Engineer: What surface of the target does this binder cover?

Analyst: A patch of loops, rich in glycine and methionine, on a polymer-forming cytoskeletal protein from Actinomycetes. The structures and every effect on binding are computed predictions, not measurements.

Engineer: The target sequence is: MRTENGKIENRTTLTEYLQLHGMWVGDCTVTHGAHLQLHGTITGDLTVGKGSTATVHGMVSGHLTAIGRVEVAGMVVGRATGGGLTVARGAHVGR

The starting binder, a nanobody numbered sequentially along its chain, is: EVQLVESGGGLVQAGGSLRLSCVASGITISGDIMAWYRQPPGNERDWVATIVRSKTNYADSVKGRFTVSRDNAKNTLYLQMNSLEPEDTATYYCWDDRRKIWGQGTLVTVSS

Structure prediction before any mutation:
């Protein structure tokens, strides 16, 4: 398990377990069975591929596409779509 | 010519408050994703808070004590820090995501 409290930039894919208490700069695709636990912020779009998972306690500034299973307990400023999507009570999802 | 300048740091006793400012020049920040980070002595730069338009997100360690706000007329981002603890001692930096730039930092020292 990896924990990041700062900033990740110049990456577009996540292929490992990451607990992020900081920022992912740009778009993030979670793939290859990986898991994202987001407490901080993704400044772009989040895509979670088949077989991968995420929990969004923090904020996705763009759109969320949940092909794999994603629980949103925090906030998605853009639209959230996909068959793997679950939106917890009190979460915010825009349009 | 595009720069962010933090100010408002200083020495404060535990339990006290400070308000940090980040003044932007050469760029208008009103629509930008912006953040505050802090670097404790001898440590890496840690995320503190993000603002996206009117939405804010905070690190767990500061939630309820720190508030980010923005004054578009002054082109300034603020960090209100209340109930300060010695663990909040760090150099505080602002970040503008659109330009991918940091400010120079302002030092906050919290003593018991």

The first design changes the binder with Thr50Ile. This CDR2 threonine hydrogen-bonds to the target's Thr41 and lies against Thr41 and Met59. Does the grip weaken or strengthen?

Analyst: It is predicted to weaken. Isoleucine touches the target's Met23 and Thr41 but has no hydroxyl for the hydrogen bond, which probably matters. The binder's Tyr37 also loses its bond to the target's Gly6 backbone.

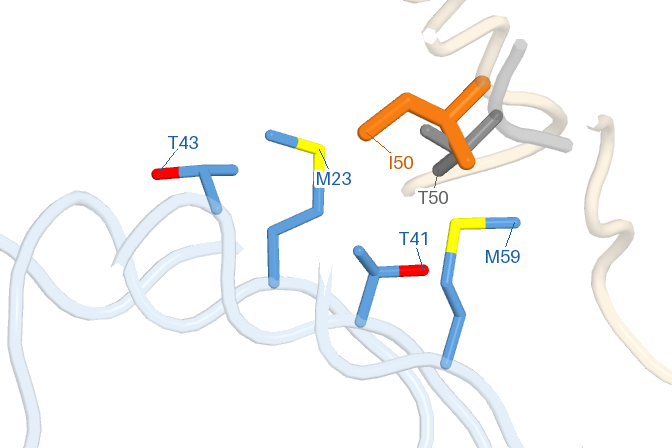
Thr50Ile near Met23, Thr41, Thr43 and Met59, with the old side chain gray, the new one orange and target residues blue. The close-ups each come from a single predicted structure, whose polar contacts are dashed; only those that persist from model to model count as bonds in the text.

Engineer: The binder's Val52, in CDR2, rests on the target's Met59, Ser61 and Val77. How does Val52Ser affect the favourability of binding?

Analyst: It drops sharply in the prediction. Serine only grazes the target's Met59, Met75 and Val77, and seems too small and polar for this greasy patch.

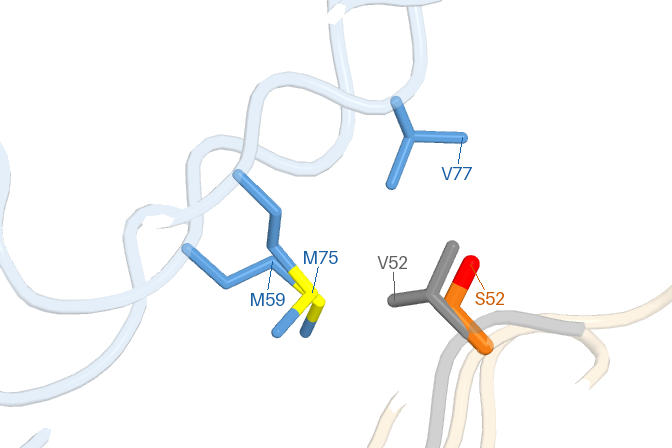
Val52Ser by the target's Met59, Met75 and Val77, with the old binder overlaid on the new pose.

Engineer: Ala35, in the binder's CDR1, touches the target's Met23. After Ala35Gly, how well does it bind?

Analyst: Much less well, by prediction, and no reliable bound arrangement emerges. Removing the methyl group may leave a gap and loosen the binder's backbone.

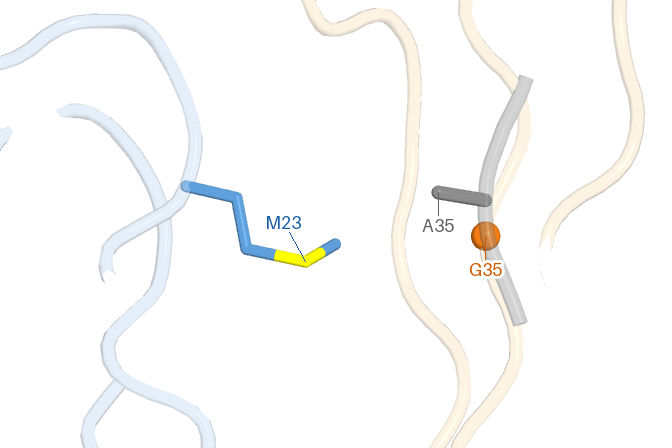
Ala35Gly beside the target's Met23.

Engineer: The binder's Ile33, also in CDR1, leans on the target's Thr43. Would Ile33Ser make it a poorer binder?

Analyst: Yes, a far poorer one is predicted, with its placement uncertain. Serine presumably lacks the nonpolar surface that this contact needs.

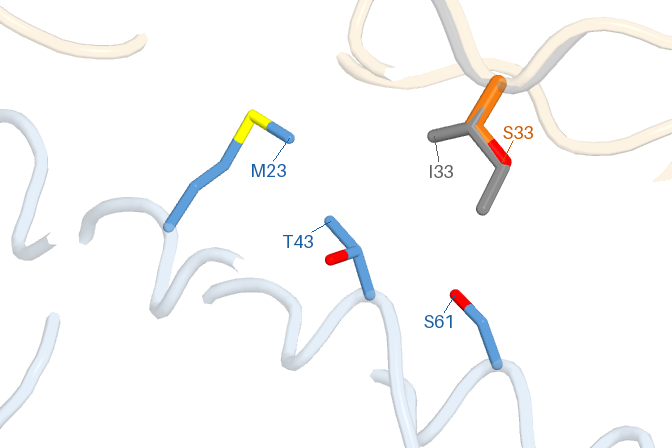
Ile33Ser overlaid on the earlier pose, near the target's Met23, Thr43 and Ser61.

Engineer: What does Ile33Thr do to the grip, at that same contact with Thr43?

Analyst: The modelled grip weakens greatly. Threonine hardly reaches Thr43, and the binder's Lys55 loses contact with the target's His92. Branching alone seems insufficient when one branch is polar.

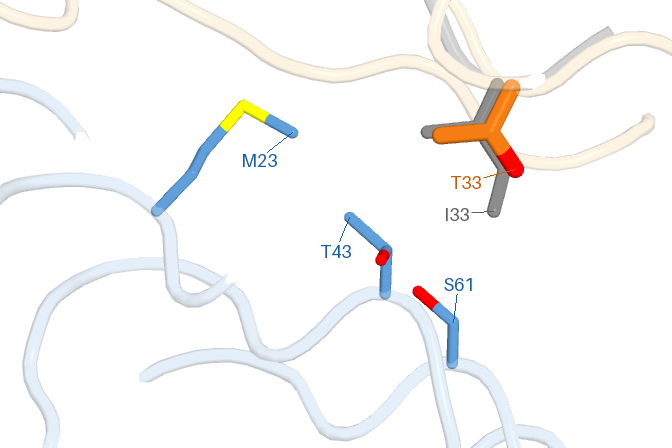
Ile33Thr near the target's Met23, Thr43 and Ser61.

Engineer: The binder's Thr56, in CDR2, only brushes the target's Met59 and Met75. Is binding more or less favourable with Thr56Asn?

Analyst: It is computed to be less favourable. Asparagine brushes the same residues, so the contacts do not explain the loss.

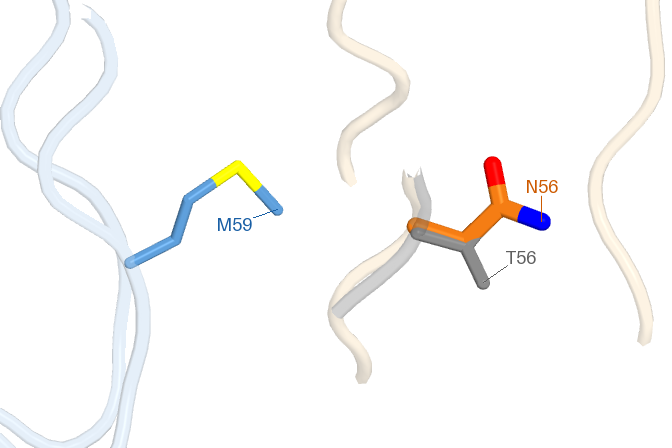
Thr56Asn beside the target's Met59.

Engineer: How well does the binder do after Ala35Asn, replacing the methyl group against the target's Met23?

Analyst: It is expected to bind far less well, and has no dependable pose. A larger, polar amide probably fits badly against the methionine.

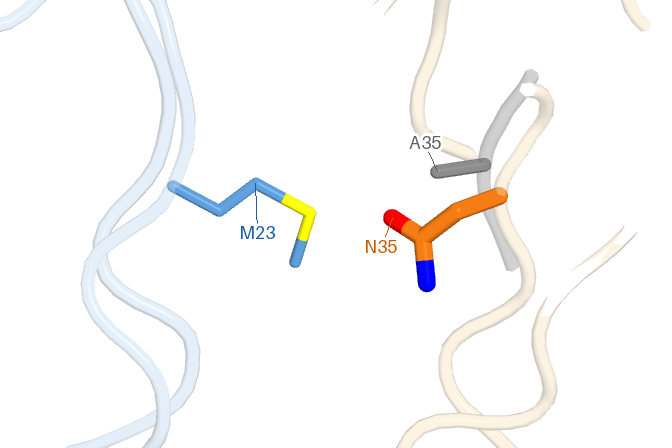
Ala35Asn beside the target's Met23.

Engineer: Suppose Val52Gln replaces the valine on the target's Met59, Ser61 and Val77. Is the binder poorer?

Analyst: Yes, much poorer in the prediction. Glutamine keeps only Met59, while the binder's Ala35 parts from Met23 and its Tyr37 loses the Gly6 bond. As with serine, a polar group seems a bad substitute for compact hydrocarbon.

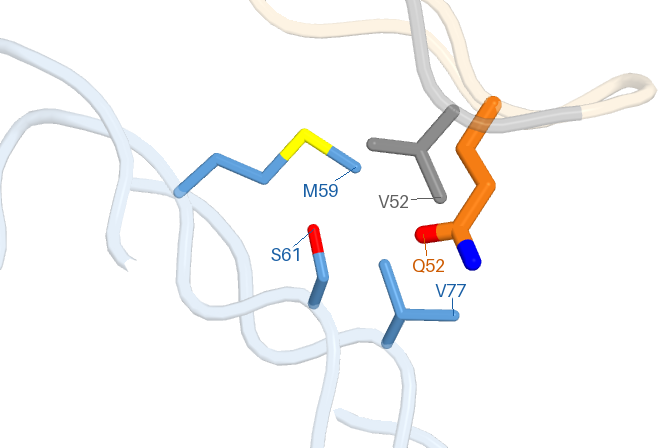
Val52Gln near the target's Met59, Ser61 and Val77.

Engineer: The binder's Asn57, in CDR2, hydrogen-bonds to the target's Thr41 and the backbone of His39 and Gly40, and touches Gly58 and Met59. Does Asn57Asp tighten or loosen the grip?

Analyst: It is predicted to loosen it greatly. Aspartate still touches Gly58 and Met59, but the hydrogen bonds vanish, as do the binder's Ala35 contact and Tyr37 bond. Asparagine's amide can donate hydrogen bonds and a carboxylate cannot, which is the likely cause.

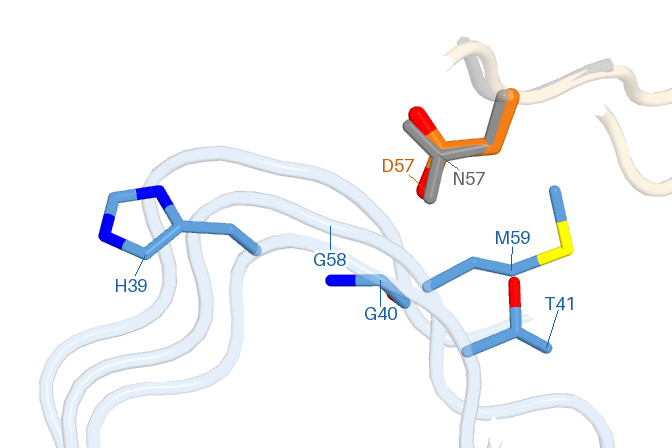
Asn57Asp among the target's His39, Gly40, Thr41, Gly58 and Met59.

Engineer: How does Asn57Leu, at that hydrogen-bonding position, affect the favourability of binding?

Analyst: The computed favourability falls steeply, and the binder finds no convincing position. Leucine is similar in size, but its side chain cannot hydrogen-bond, probably leaving the target's backbone without a partner.

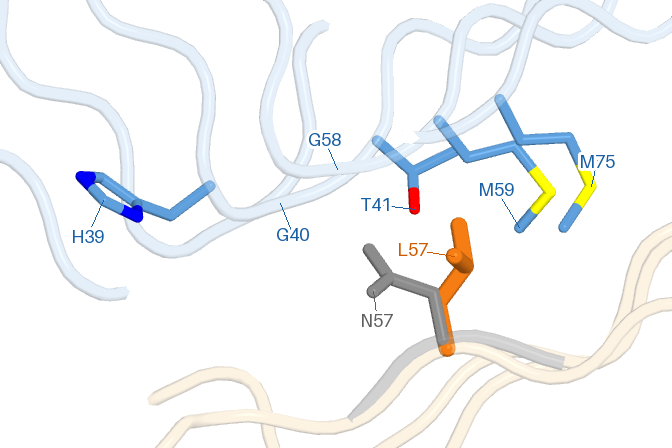
Asn57Leu overlaid on the earlier pose, near the target's His39, Gly40, Thr41, Gly58 and Met59.

Engineer: And how well does it bind after Asn57Ser, with a hydroxyl replacing that amide?

Analyst: Far less well, the prediction says, again without a trustworthy pose. Serine can hydrogen-bond but is probably too short to bridge the same partners.

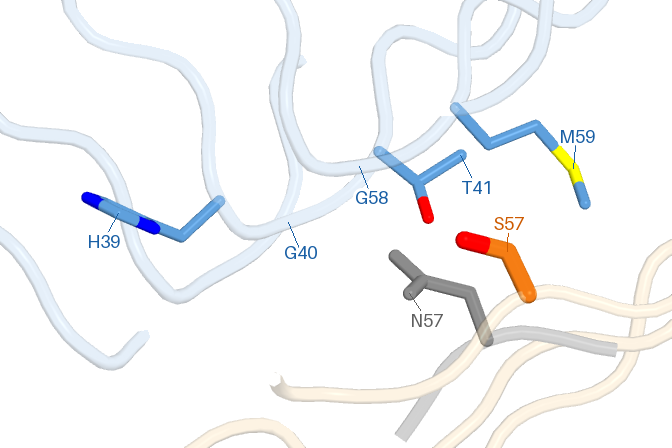
Asn57Ser near the target's His39, Gly40, Thr41, Gly58 and Met59.

Engineer: Suppose Ile33Val shortens the side chain on the target's Thr43. Does the binder become poorer?

Analyst: No, a better one is predicted, and this becomes the working design. Valine keeps the Thr43 contact and, unlike serine or threonine, is wholly nonpolar. It may fit more comfortably than isoleucine, though the contacts do not show why.

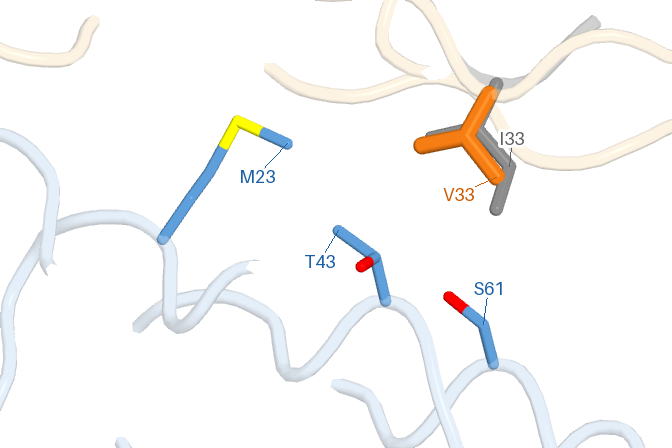
Ile33Val near the target's Met23, Thr43 and Ser61.

Engineer: In that design, the binder's Lys55 in CDR2 lies against the target's Met75 and His92. Does Lys55Phe weaken or strengthen the grip?

Analyst: It strengthens the modelled grip, and joins Val33 in the working design. Phenylalanine keeps those contacts and adds the target's Val77. A flat, uncharged ring plausibly covers this largely nonpolar surface better than a flexible lysine.

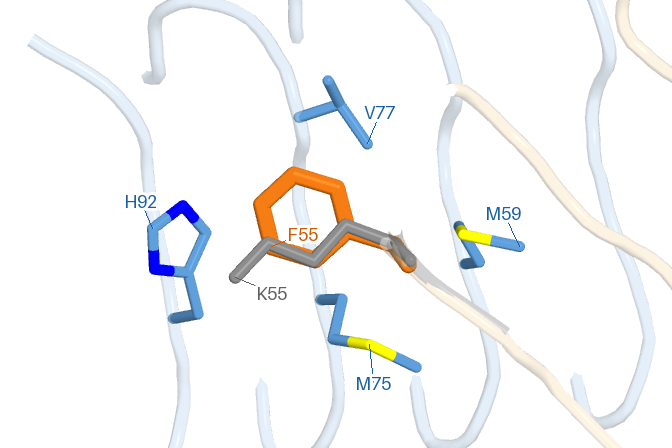
Lys55Phe near the target's Met59, Met75, Val77 and His92.

Engineer: The binder's Asp97, in CDR3, touches and hydrogen-bonds to the target's Thr43. What happens to the favourability of binding with Asp97Asn?

Analyst: It is predicted to stay about the same, so Asp97 remains. Asparagine keeps the bond, suggesting that the charge is dispensable. The binder's Val33 slips off Thr43 and its Lys100 off Val25, at no evident net cost.

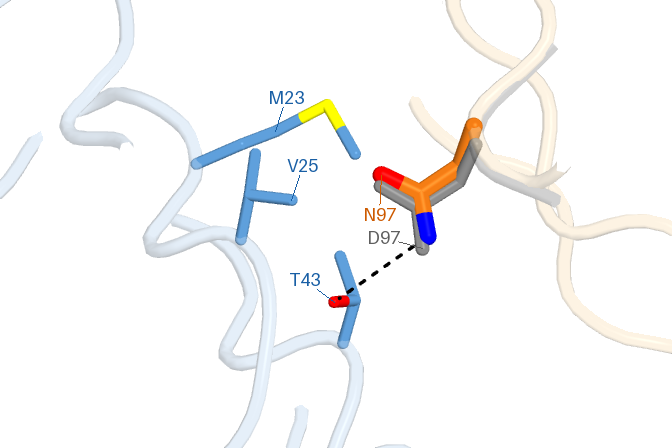
Asp97Asn near the target's Met23, Val25 and Thr43.

Engineer: The binder's Phe55 covers the target's Met75, Val77 and His92. After Phe55Ile, how well does it bind?

Analyst: Much less well, according to the prediction. Isoleucine touches the same residues plus Met59, and the binder's Asn57 regains a bond to Thr41 that the working design lacks. Contacts therefore do not explain the drop. The ring's shape may matter more than hydrophobicity alone.

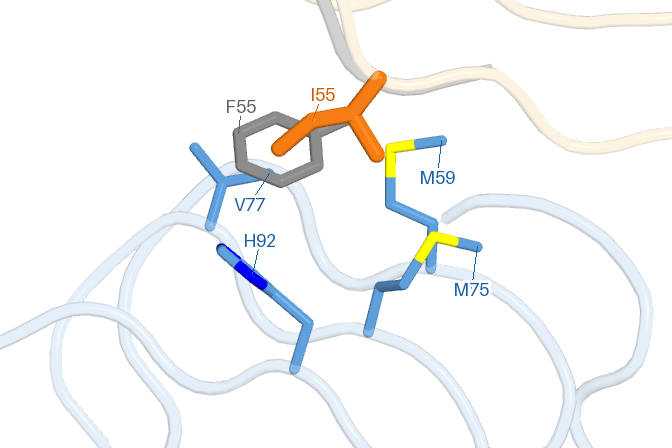
Phe55Ile near the target's Met59, Met75, Val77 and His92.

Engineer: The binder's Arg53, in CDR2, just skims the target's Val77. Would Arg53Lys make it a poorer binder?

Analyst: No, it is expected to be about as good, and Arg53 stays. Lysine settles against Val77, but swapping one long, positive side chain for another seems to matter little here.

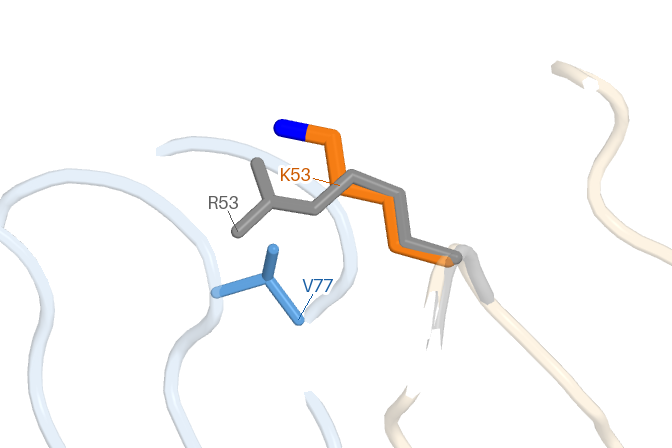
Arg53Lys beside the target's Val77.

Engineer: Does Ala35Pro, at the binder's contact with the target's Met23, weaken or strengthen the grip?

Analyst: It weakens the predicted grip severely, leaving no credible pose. Proline is nonpolar, but its ring restricts the backbone and removes a hydrogen-bond donor, which may distort the binder's strand.

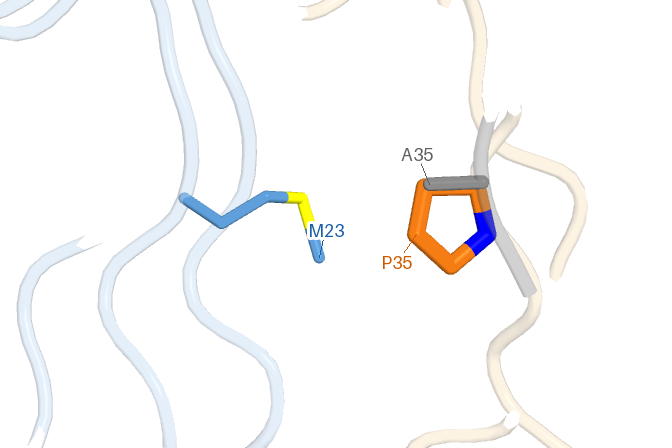
Ala35Pro beside the target's Met23.

Engineer: The binder's Trp95, in CDR3, sits against the target's Lys7 and Met23. How does Trp95Phe affect the favourability of binding?

Analyst: It goes down in the prediction. Phenylalanine reaches the same residues, but its smaller ring perhaps covers them less fully.

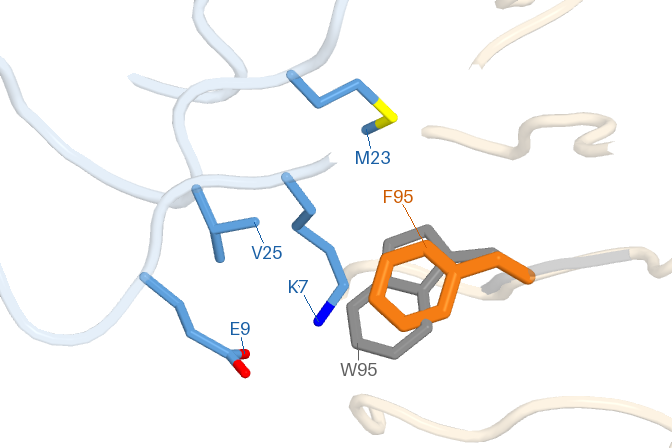
Trp95Phe near the target's Lys7, Glu9, Met23 and Val25.

Engineer: How well does it bind after Asp97Lys, replacing the binder's aspartate that bonds to the target's Thr43?

Analyst: Far less well, by prediction. The binder adopts a different pose, with the lysine against the target's Met59 and Met75. Since neutral asparagine is tolerated, lysine's length or positive charge is the likelier problem.

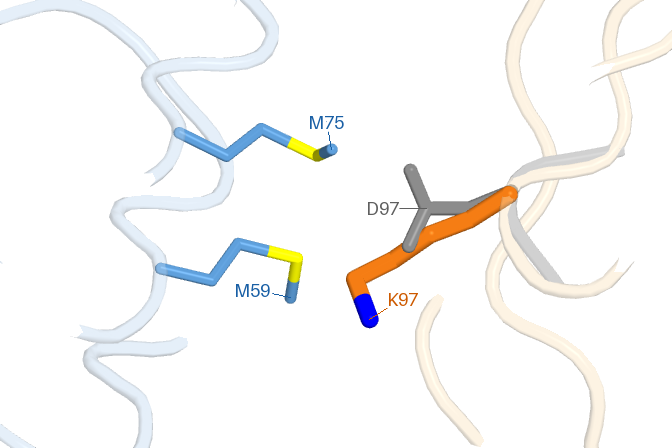
Asp97Lys by the target's Met59 and Met75, with the old binder overlaid on the new pose.

Engineer: Which design is best overall?

Analyst: The one carrying Ile33Val and Lys55Phe. It is predicted to bind far better than the start, and its modelled interface is confident.

Its sequence is: EVQLVESGGGLVQAGGSLRLSCVASGITISGDVMAWYRQPPGNERDWVATIVRSFTNYADSVKGRFTVSRDNAKNTLYLQMNSLEPEDTATYYCWDDRRKIWGQGTLVTVSS

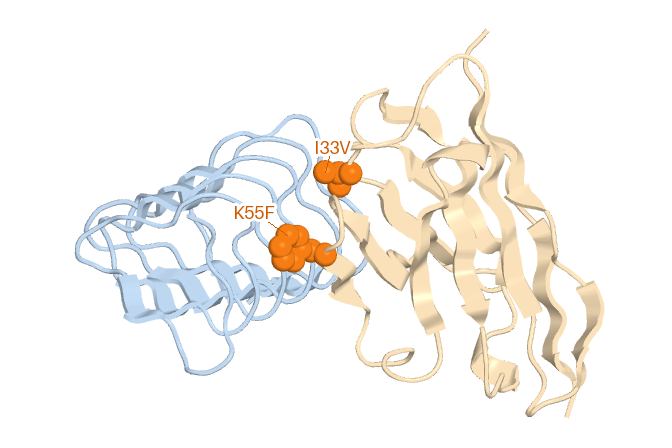
The final complex, with the target pale blue, the binder pale orange and the changed side chains as orange spheres.

Engineer: What does this target want from a binder?

Analyst: The predictions favor closely fitted nonpolar side chains on the binder: valine at 33 against Thr43, alanine at 35 against Met23, valine at 52 on Met59, Ser61 and Val77, phenylalanine at 55 over Met75, Val77 and His92, and tryptophan at 95 on Lys7 and Met23.

They also favor well-placed hydrogen bonds, from the binder's Thr50 to Thr41, its Asn57 to the His39 and Gly40 backbone, and aspartate or asparagine at 97 to Thr43. The binder's framework residues Tyr37, Trp47 and Trp102 contact the target too, but no design tests them.

On the binder, the predictions argue against polar residues at 33 and 52, glycine, asparagine or proline at 35, isoleucine at 50 or 55, asparagine at 56, a smaller ring at 95 and lysine at 97. At 57, they favor keeping the amide over a charged, greasy or shorter substitute.